Engineer: The target is 5-formyltetrahydrofolate cyclo-ligase from Mimivirus LCMiAC02: MYKNNIRTYMLNKRYEYTSDNIQKKSLLIKKILFKNFDFNKINIIHTFLPILQKNEINTKIIISTILHNYKHCKILIPKINFKNKTLDHYYYKDDKHLLQNKYGIDEPYNCEKYKKKHNINIILVPLLAFDKNGHRVGYGGGYYDKFMIYYPKSIKIGLSLEEPIQIIDINNHDIKLNFCITPKNLYKFD

The starting nanobody, numbered sequentially along its chain, is: QVQLQESGGGLVQAGGSLRLSCAASGSDFRDYFMDWDRQAPGKQRELVATIFIDGSTNYADSVKGRFTISRDNAKNTVYLQMNSLKPEDTAVYYCNAMDPFAGNKPVRYWGQGTQVTVSS

Predicted complex (target, then binder):
Amino acid sequence: MYKNNIRTYMLNKRYEYTSDNIQKKSLLIKKILFKNFDFNKINIIHTFLPILQKNEINTKIIISTILHNYKHCKILIPKINFKNKTLDHYYYKDDKHLLQNKYGIDEPYNCEKYKKKHNINIILVPLLAFDKNGHRVGYGGGYYDKFMIYYPKSIKIGLSLEEPIQIIDINNHDIKLNFCITPKNLYKFD
Amino acid sequence: QVQLQESGGGLVQAGGSLRLSCAASGSDFRDYFMDWDRQAPGKQRELVATIFIDGSTNYADSVKGRFTISRDNAKNTVYLQMNSLKPEDTAVYYCNAMDPFAGNKPVRYWGQGTQVTVSS
Repeated sequence: MYKNNIRTYMLNKRYEYTSDNIQKKSLLIKKILFKNFDFNKINIIHTFLPILQKNEINTKIIISTILHNYKHCKILIPKINFKNKTLDHYYYKDDKHLLQNKYGIDEPYNCEKYKKKHNINIILVPLLAFDKNGHRVGYGGGYYDKFMIYYPKSIKIGLSLEEPIQIIDINNHDIKLNFCITPKNLYKFD
Repeated sequence: QVQLQESGGGLVQAGGSLRLSCAASGSDFRDYFMDWDRQAPGKQRELVATIFIDGSTNYADSVKGRFTISRDNAKNTVYLQMNSLKPEDTAVYYCNAMDPFAGNKPVRYWGQGTQVTVSS
């Protein structure tokens, strides 16, 4: 399928999920993540925040697990820079330090800005679809490709509600995933 | 540092079976993702099978249903059971261990390889 058709199809499919479906799938994804990646060895993880009303994966359960069980691990969250169409990154504190942007996405408020002193070990990557080669379909803004190009050493882990599909119009300049987690499985790409 | 040694390769007729072993030393490998790769003459190395820390697996489409990867953490050994072998499976088979947390990026450790030859 072509990327634009995939975006339309997957957004419509997400609309049909119940909140219980999303919560169950999110818990399965969390379980696979923590069973396979030793967070005792991870110092910095970057994660997106969900718009739960749009049936996005609930990454807040991942954040909560880190805060309770892996207190040494620092968590980065993005803030959209609308002027430059890029992402800025901030250390997550708690829900009291979040404000919604114009798209309804929670973003950091009064948080410490990430200044690139320390490498990011893991980047959790939002997506609508992925293929067996580690290519993904995002929401179309290119924000994560612009972000990830500066972090070639970081492990890129896609989080997907769906199993992989074939993508016809791959851009070879886009950043590939290293792994992707679905509710059913962990995928590794070379 | 982990060191890997493959064994169990050889000559087998088409339709036959072999079991490859990969013994790890120098580290407890239960914290690694373990792969089997293969390289046929004149071809690029290809991933055949992966076993993750939680015991889940991935397979290349060309071997799915015929090959089974497994691990025995007590023996620090990973296996590849190869059934219904075809001449196209002829290759040097390499074991590798991937430490996703070594430094700031994944690090791979490779074995020396073991030859598998499938005659028609």

Analyst: All structures and binding effects here are computed, not measured.

Engineer: The first mutant is T50->S/K105->Y. The binder's T50, in CDR2, rests against target K188, and its K105, in CDR3, against target K153. What happens?

Analyst: Predicted affinity falls, and no reliable binding mode emerges. Serine lacks threonine's methyl group and tyrosine adds a rigid ring, so either could disturb the fit. The starting design remains the current lead.

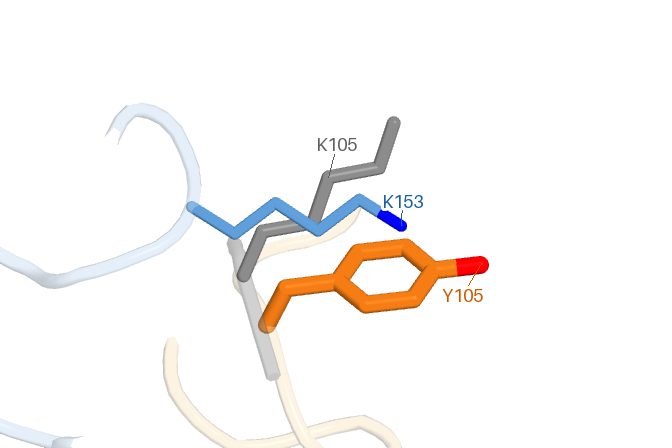
K105->Y near target K153, with the old side chain gray, the new one orange and target residues blue. These views use one predicted model apiece and draw its polar contacts as dashes; the text goes by what most predictions agree on, which may be fewer bonds.

Engineer: What about F33->Y/M98->V? F33 in CDR1 touches the target's N36, F37 and F179, while M98 in CDR3 meets F179 and K188.

Analyst: That is a large predicted loss, with no dependable placement on the target. Both positions share a largely hydrophobic patch, where tyrosine's hydroxyl may be hard to accommodate and valine may be too short.

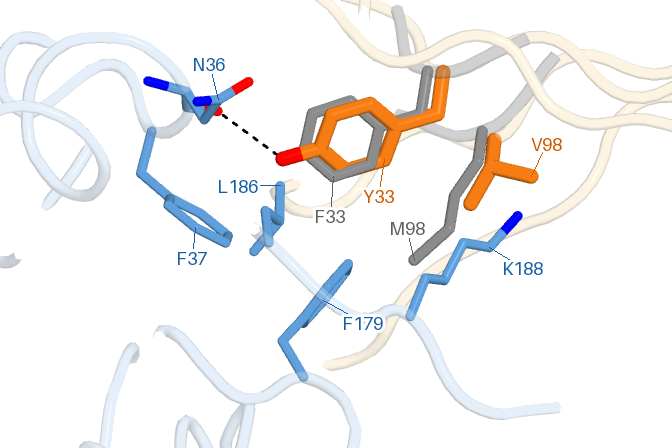
F33->Y/M98->V with target N36, F37, F179, L186 and K188.

Engineer: In F52->L/F101->D, CDR2's F52 lies against target L186 and K188, and CDR3's F101 against target F37, K41, I42 and I122.

Analyst: It underperforms badly in silico, and the complex is uncertain. Burying a carboxylate among phenylalanine and isoleucine side chains is probably costly, although the leucine at binder position 52 could also contribute.

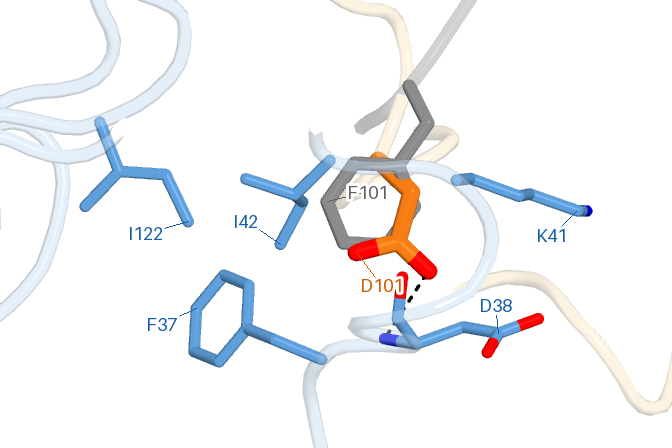
F101->D among target F37, D38, K41, I42 and I122.

Engineer: And F52->L/P100->L? The same ring leaves target L186 and K188, and the CDR3 proline only grazes target I155.

Analyst: Predicted affinity falls sharply, without a trustworthy pose. Proline restricts the backbone, so it may shape CDR3 despite making little contact. With F52->L present again, the two effects can't be separated.

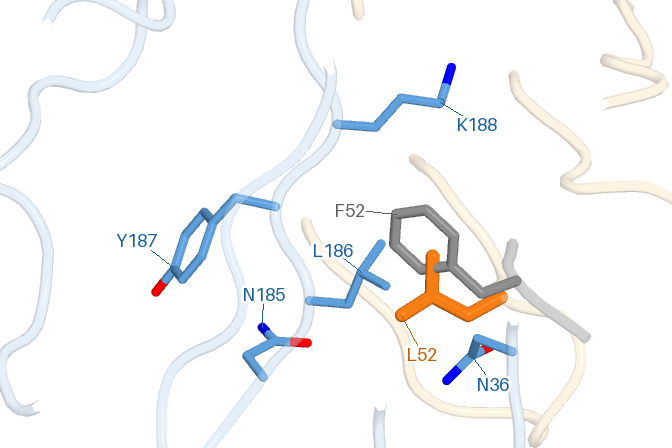
F52->L beside target N36, L186, Y187 and K188.

Engineer: D99->E/N104->D changes CDR3 alone. The binder's D99 has no lasting target contact, and its N104 brushes target N119, N121 and K153.

Analyst: This gives a predicted gain and becomes the current lead. Binder E99 forms a salt bridge with target K41. D104 forms one with target K153 and makes a backbone hydrogen bond with N119, while binder F101 now also meets target N121. Longer reach at 99 and a new negative charge at 104 plausibly suit this lysine-rich surface, though neither is isolated.

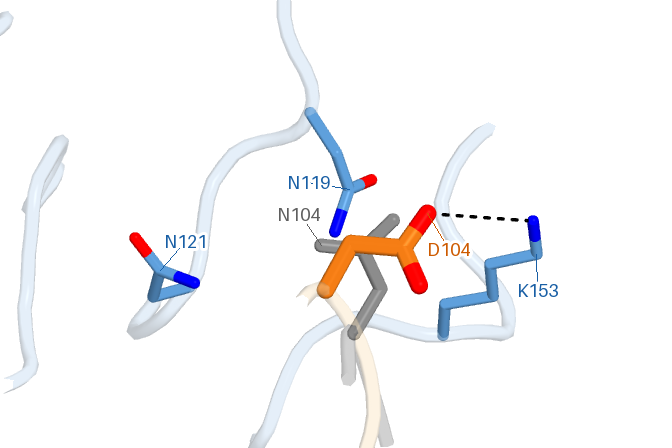
N104->D with target N119, N121 and K153.

Engineer: On that background, how does D54->S/G103->Q fare? D54 in CDR2 sits against target K35 and N36, hydrogen-bonding to N36 through both backbone and side chain. CDR3's G103 just skims target N121.

Analyst: The predicted loss is large, and the binding mode is unresolved. Serine may not reproduce aspartate's hydrogen bonding, and glutamine may resist a loop shape that glycine allows.

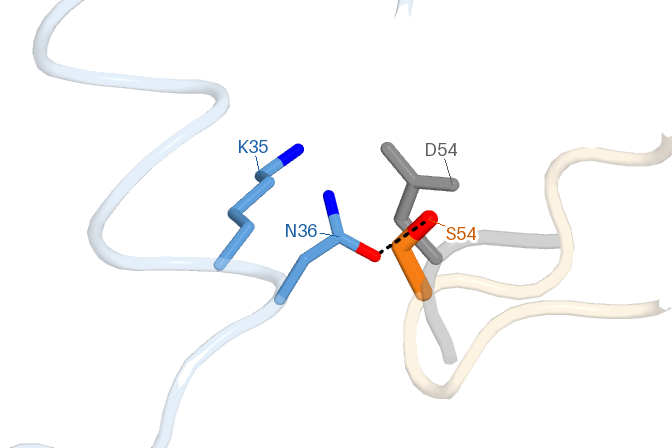
D54->S beside target K35 and N36.

Engineer: D54->Q/R108->E replaces the same aspartate at target N36, plus a CDR3 arginine that sits close to the like charge of target K188.

Analyst: Predicted affinity drops steeply, with no convincing complex. Removing repulsion sounds helpful, but glutamine may fit poorly against N36, or the arginine may have a role its contacts don't reveal. The current lead stays.

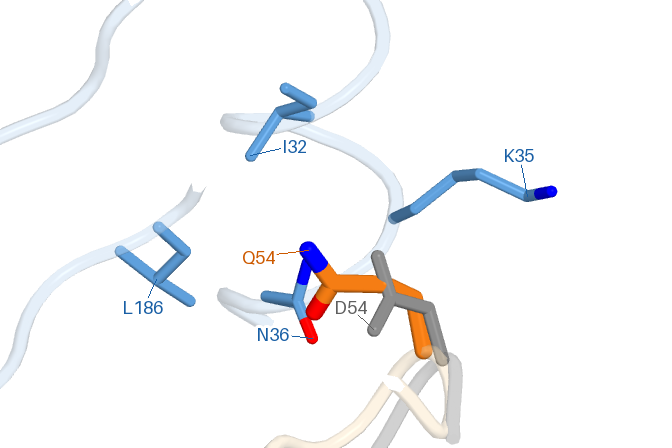
D54->Q, overlaid on the earlier design's pose, with target I32, K35, N36 and L186.

Engineer: Next is F101->M/K105->E. Binder F101 now contacts target F37, K41, I42, N121, I122 and I155, and binder K105 still lies against K153.

Analyst: It outperforms the current lead in silico and takes its place. M101 keeps target K41, I42, I122 and I155, and binder P100 picks up F37. E105 rests on target K153 without a salt bridge, and binder D104 loses its own bridge to that lysine. Methionine preserves hydrophobic character and glutamate removes a lysine facing a lysine, which may explain the result, but neither can claim it alone.

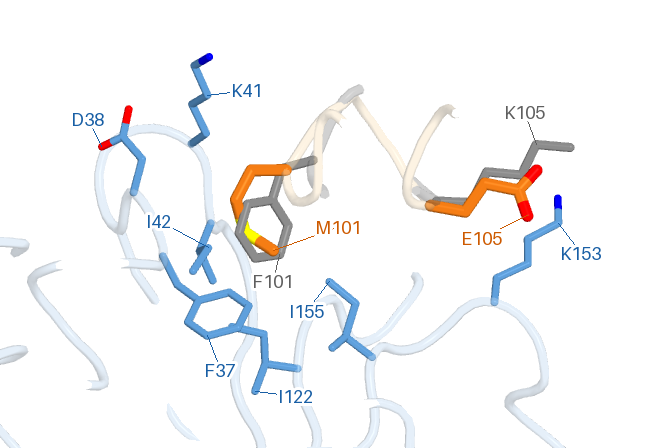
F101->M/K105->E with target F37, K41, I42, I122, K153 and I155.

Engineer: What does D35->Q/D104->W do? The binder's D35, in CDR1, makes a salt bridge with target K188. Its D104 touches target N119 and shares a backbone hydrogen bond with it.

Analyst: It underperforms by a wide margin in silico, and its position on the target is unclear. Glutamine cannot keep the ionic pairing, and tryptophan may be too bulky for the polar site by N119.

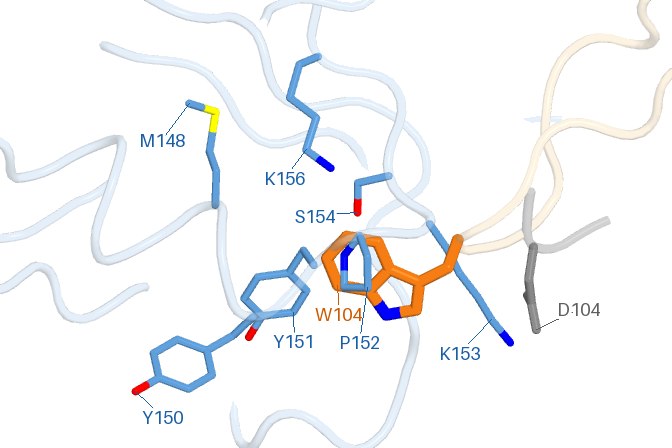
D104->W, overlaid on the earlier design's pose, near target Y151, P152, K153 and S154.

Engineer: Consider N58->V/R108->I. CDR2's N58 hydrogen-bonds to the target backbone at L186 and K188, and binder R108 remains near K188.

Analyst: A large predicted loss follows, with no reliable pose. Valine's side chain cannot hydrogen-bond to that strand, which is a plausible cause. As before, replacing the arginine fails to help in combination, and its own effect stays unknown.

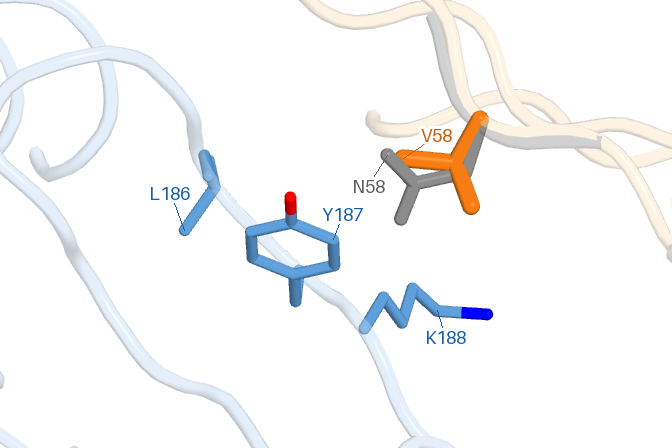
N58->V, overlaid on the earlier design's pose, beside target L186, Y187 and K188.

Engineer: F52->W/D104->Y enlarges the binder residue on target L186 and K188, and puts a ring in place of the aspartate at target N119.

Analyst: Predicted affinity falls a long way, and no arrangement is dependable. Tryptophan may crowd the target strand, while tyrosine gives up a compact, negatively charged side chain.

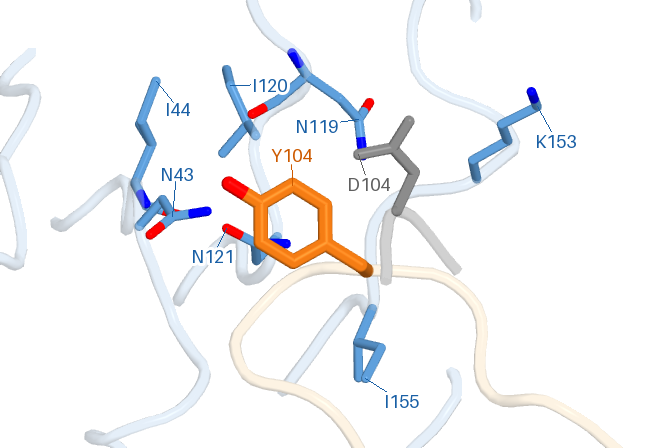
D104->Y, overlaid on the earlier design's pose, near target N119, N121, K153 and I155.

Engineer: How about F33->L/D104->F? Binder F33 is the ring against target N36, F37 and F179, and D104 is again the contact with N119.

Analyst: This is another large predicted loss with an uncertain complex. Leucine may fill the aromatic patch less well, and phenylalanine offers nothing polar to the target's asparagines.

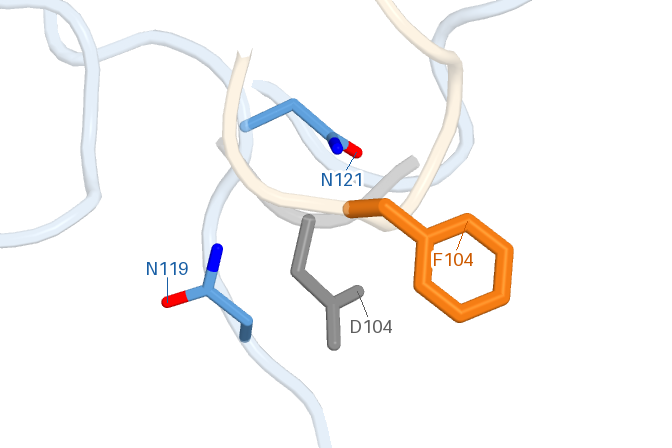
D104->F, overlaid on the earlier design's pose, with target N119 and N121.

Engineer: F52->L/E105->H alters the binder residue lying on target L186 and K188, together with the glutamate on target K153.

Analyst: It underperforms in silico, though here there is a pose to read. L52 keeps target L186 but loses K188, and H105 only brushes K153 and I155. Binder N58 loses its hydrogen bonds to the target backbone. Binder F33 trades F37 for L186 and K188, and T50 gains a hydrogen bond to K188. The interface seems to shift, perhaps because leucine reaches less far, though losing the negative charge could matter too. The current lead is unchanged.

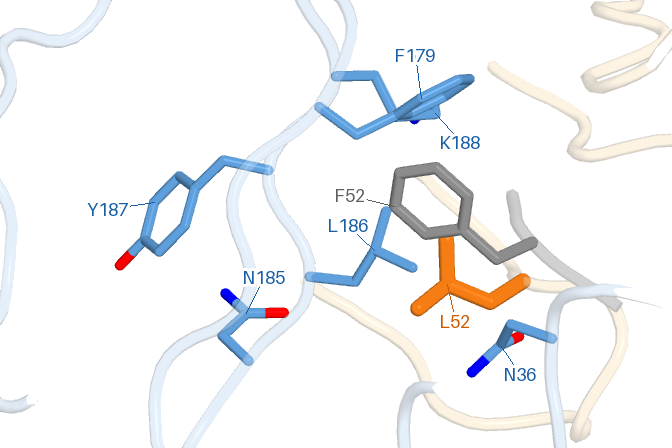
F52->L with target N36, F179, L186, Y187 and K188.

Engineer: And N58->W/D104->L? That replaces the binder asparagine bonded to the backbone of target L186 and K188, and the aspartate at target N119.

Analyst: Predicted affinity falls heavily, with no settled binding mode. Both sites exchange a small polar group for a larger hydrophobic one, which probably leaves polar target atoms without good partners.

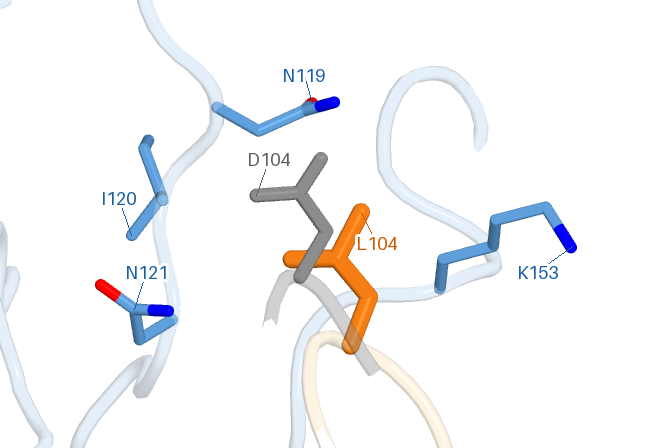
D104->L near target N119, I120, N121 and K153.

Engineer: D104->H/E105->D changes neighbouring CDR3 residues, which touch target N119 and K153 respectively.

Analyst: The mutant underperforms severely in silico and cannot be placed reliably. Histidine removes a negative charge and adds bulk, while aspartate keeps the charge at 105 but shortens its reach. Every replacement of D104 so far accompanies a large predicted loss, which is suggestive, but always alongside another mutation.

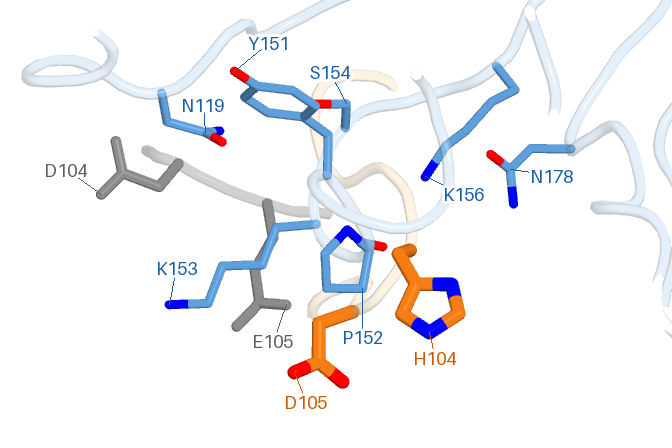
D104->H/E105->D, overlaid on the earlier design's pose, near target N119, Y151, K153 and K156.

Engineer: What about F52->M/M101->F? Binder F52 lies on target L186 and K188, and binder M101 on target K41, I42, I122 and I155.

Analyst: Predicted affinity rises, making this the current lead. M52 spans target L186, Y187 and K188, and binder F33, T50 and M98 all gain contact with K188. The restored F101 recovers target F37 and N121, while binder E99 loses its salt bridge to K41 and P100 leaves F37. Flexible, unbranched methionine may follow the strand better than leucine or a ring, and phenylalanine may fill its patch more fully. Either could drive the gain.

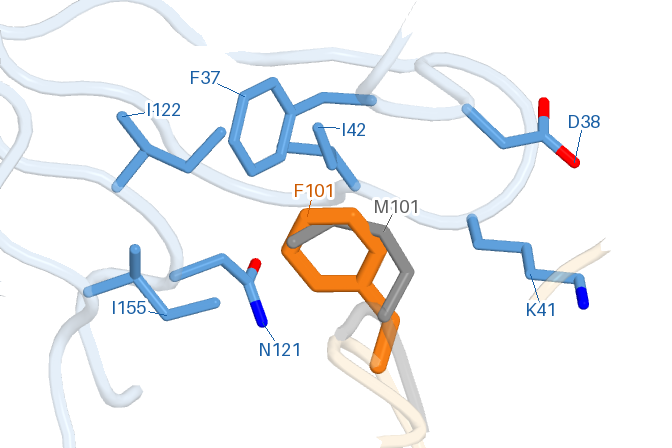
M101->F among target F37, K41, I42, N121, I122 and I155.

Engineer: Which design comes out best overall?

Analyst: That last one, carrying F52->M/D99->E/N104->D/K105->E relative to the start. It far outperforms the starting design in silico, and its interface is predicted with confidence. Its sequence is: QVQLQESGGGLVQAGGSLRLSCAASGSDFRDYFMDWDRQAPGKQRELVATIMIDGSTNYADSVKGRFTISRDNAKNTVYLQMNSLKPEDTAVYYCNAMEPFAGDEPVRYWGQGTQVTVSS

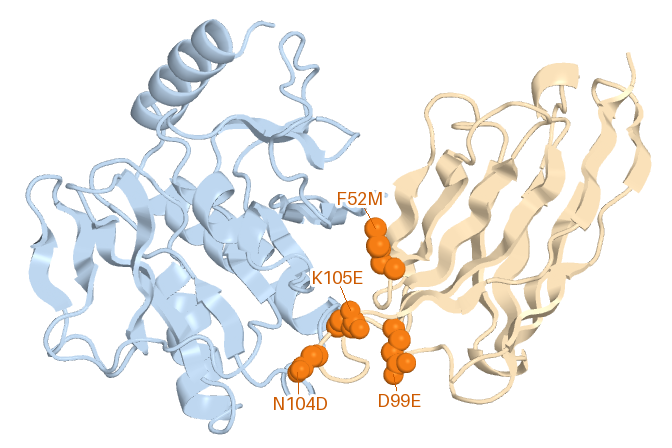
The final complex, with the target pale blue, the binder pale orange and side chains that differ from the start as orange spheres.

Engineer: So what does this target want from a binder?

Analyst: The predictions favor a hydrophobic centre with polar anchors around it, although the paired mutations make each preference an inference. Binder F33 and M98 cover target F179 and K188, and phenylalanine or methionine at 101 covers the patch around target I42, I122 and I155. At 52, methionine or phenylalanine suits the strand from L186 to K188.

The favored anchors are binder D35 paired with target K188, D54 bonded to target N36, and N58 bonded to the strand's backbone. In CDR3, they favor a compact acid at 104 beside target N119 and glutamate at 105 beside target K153. Glutamate at 99 is carried along, though its salt bridge does not persist.

They argue against a charge at 101, bulky or hydrophobic residues at 58 and 104, and leucine or tryptophan at 52. Even residues with slight or seemingly unfavorable contacts, such as binder P100, G103 and R108, deserve caution, since every mutant that replaces one shows a large predicted loss.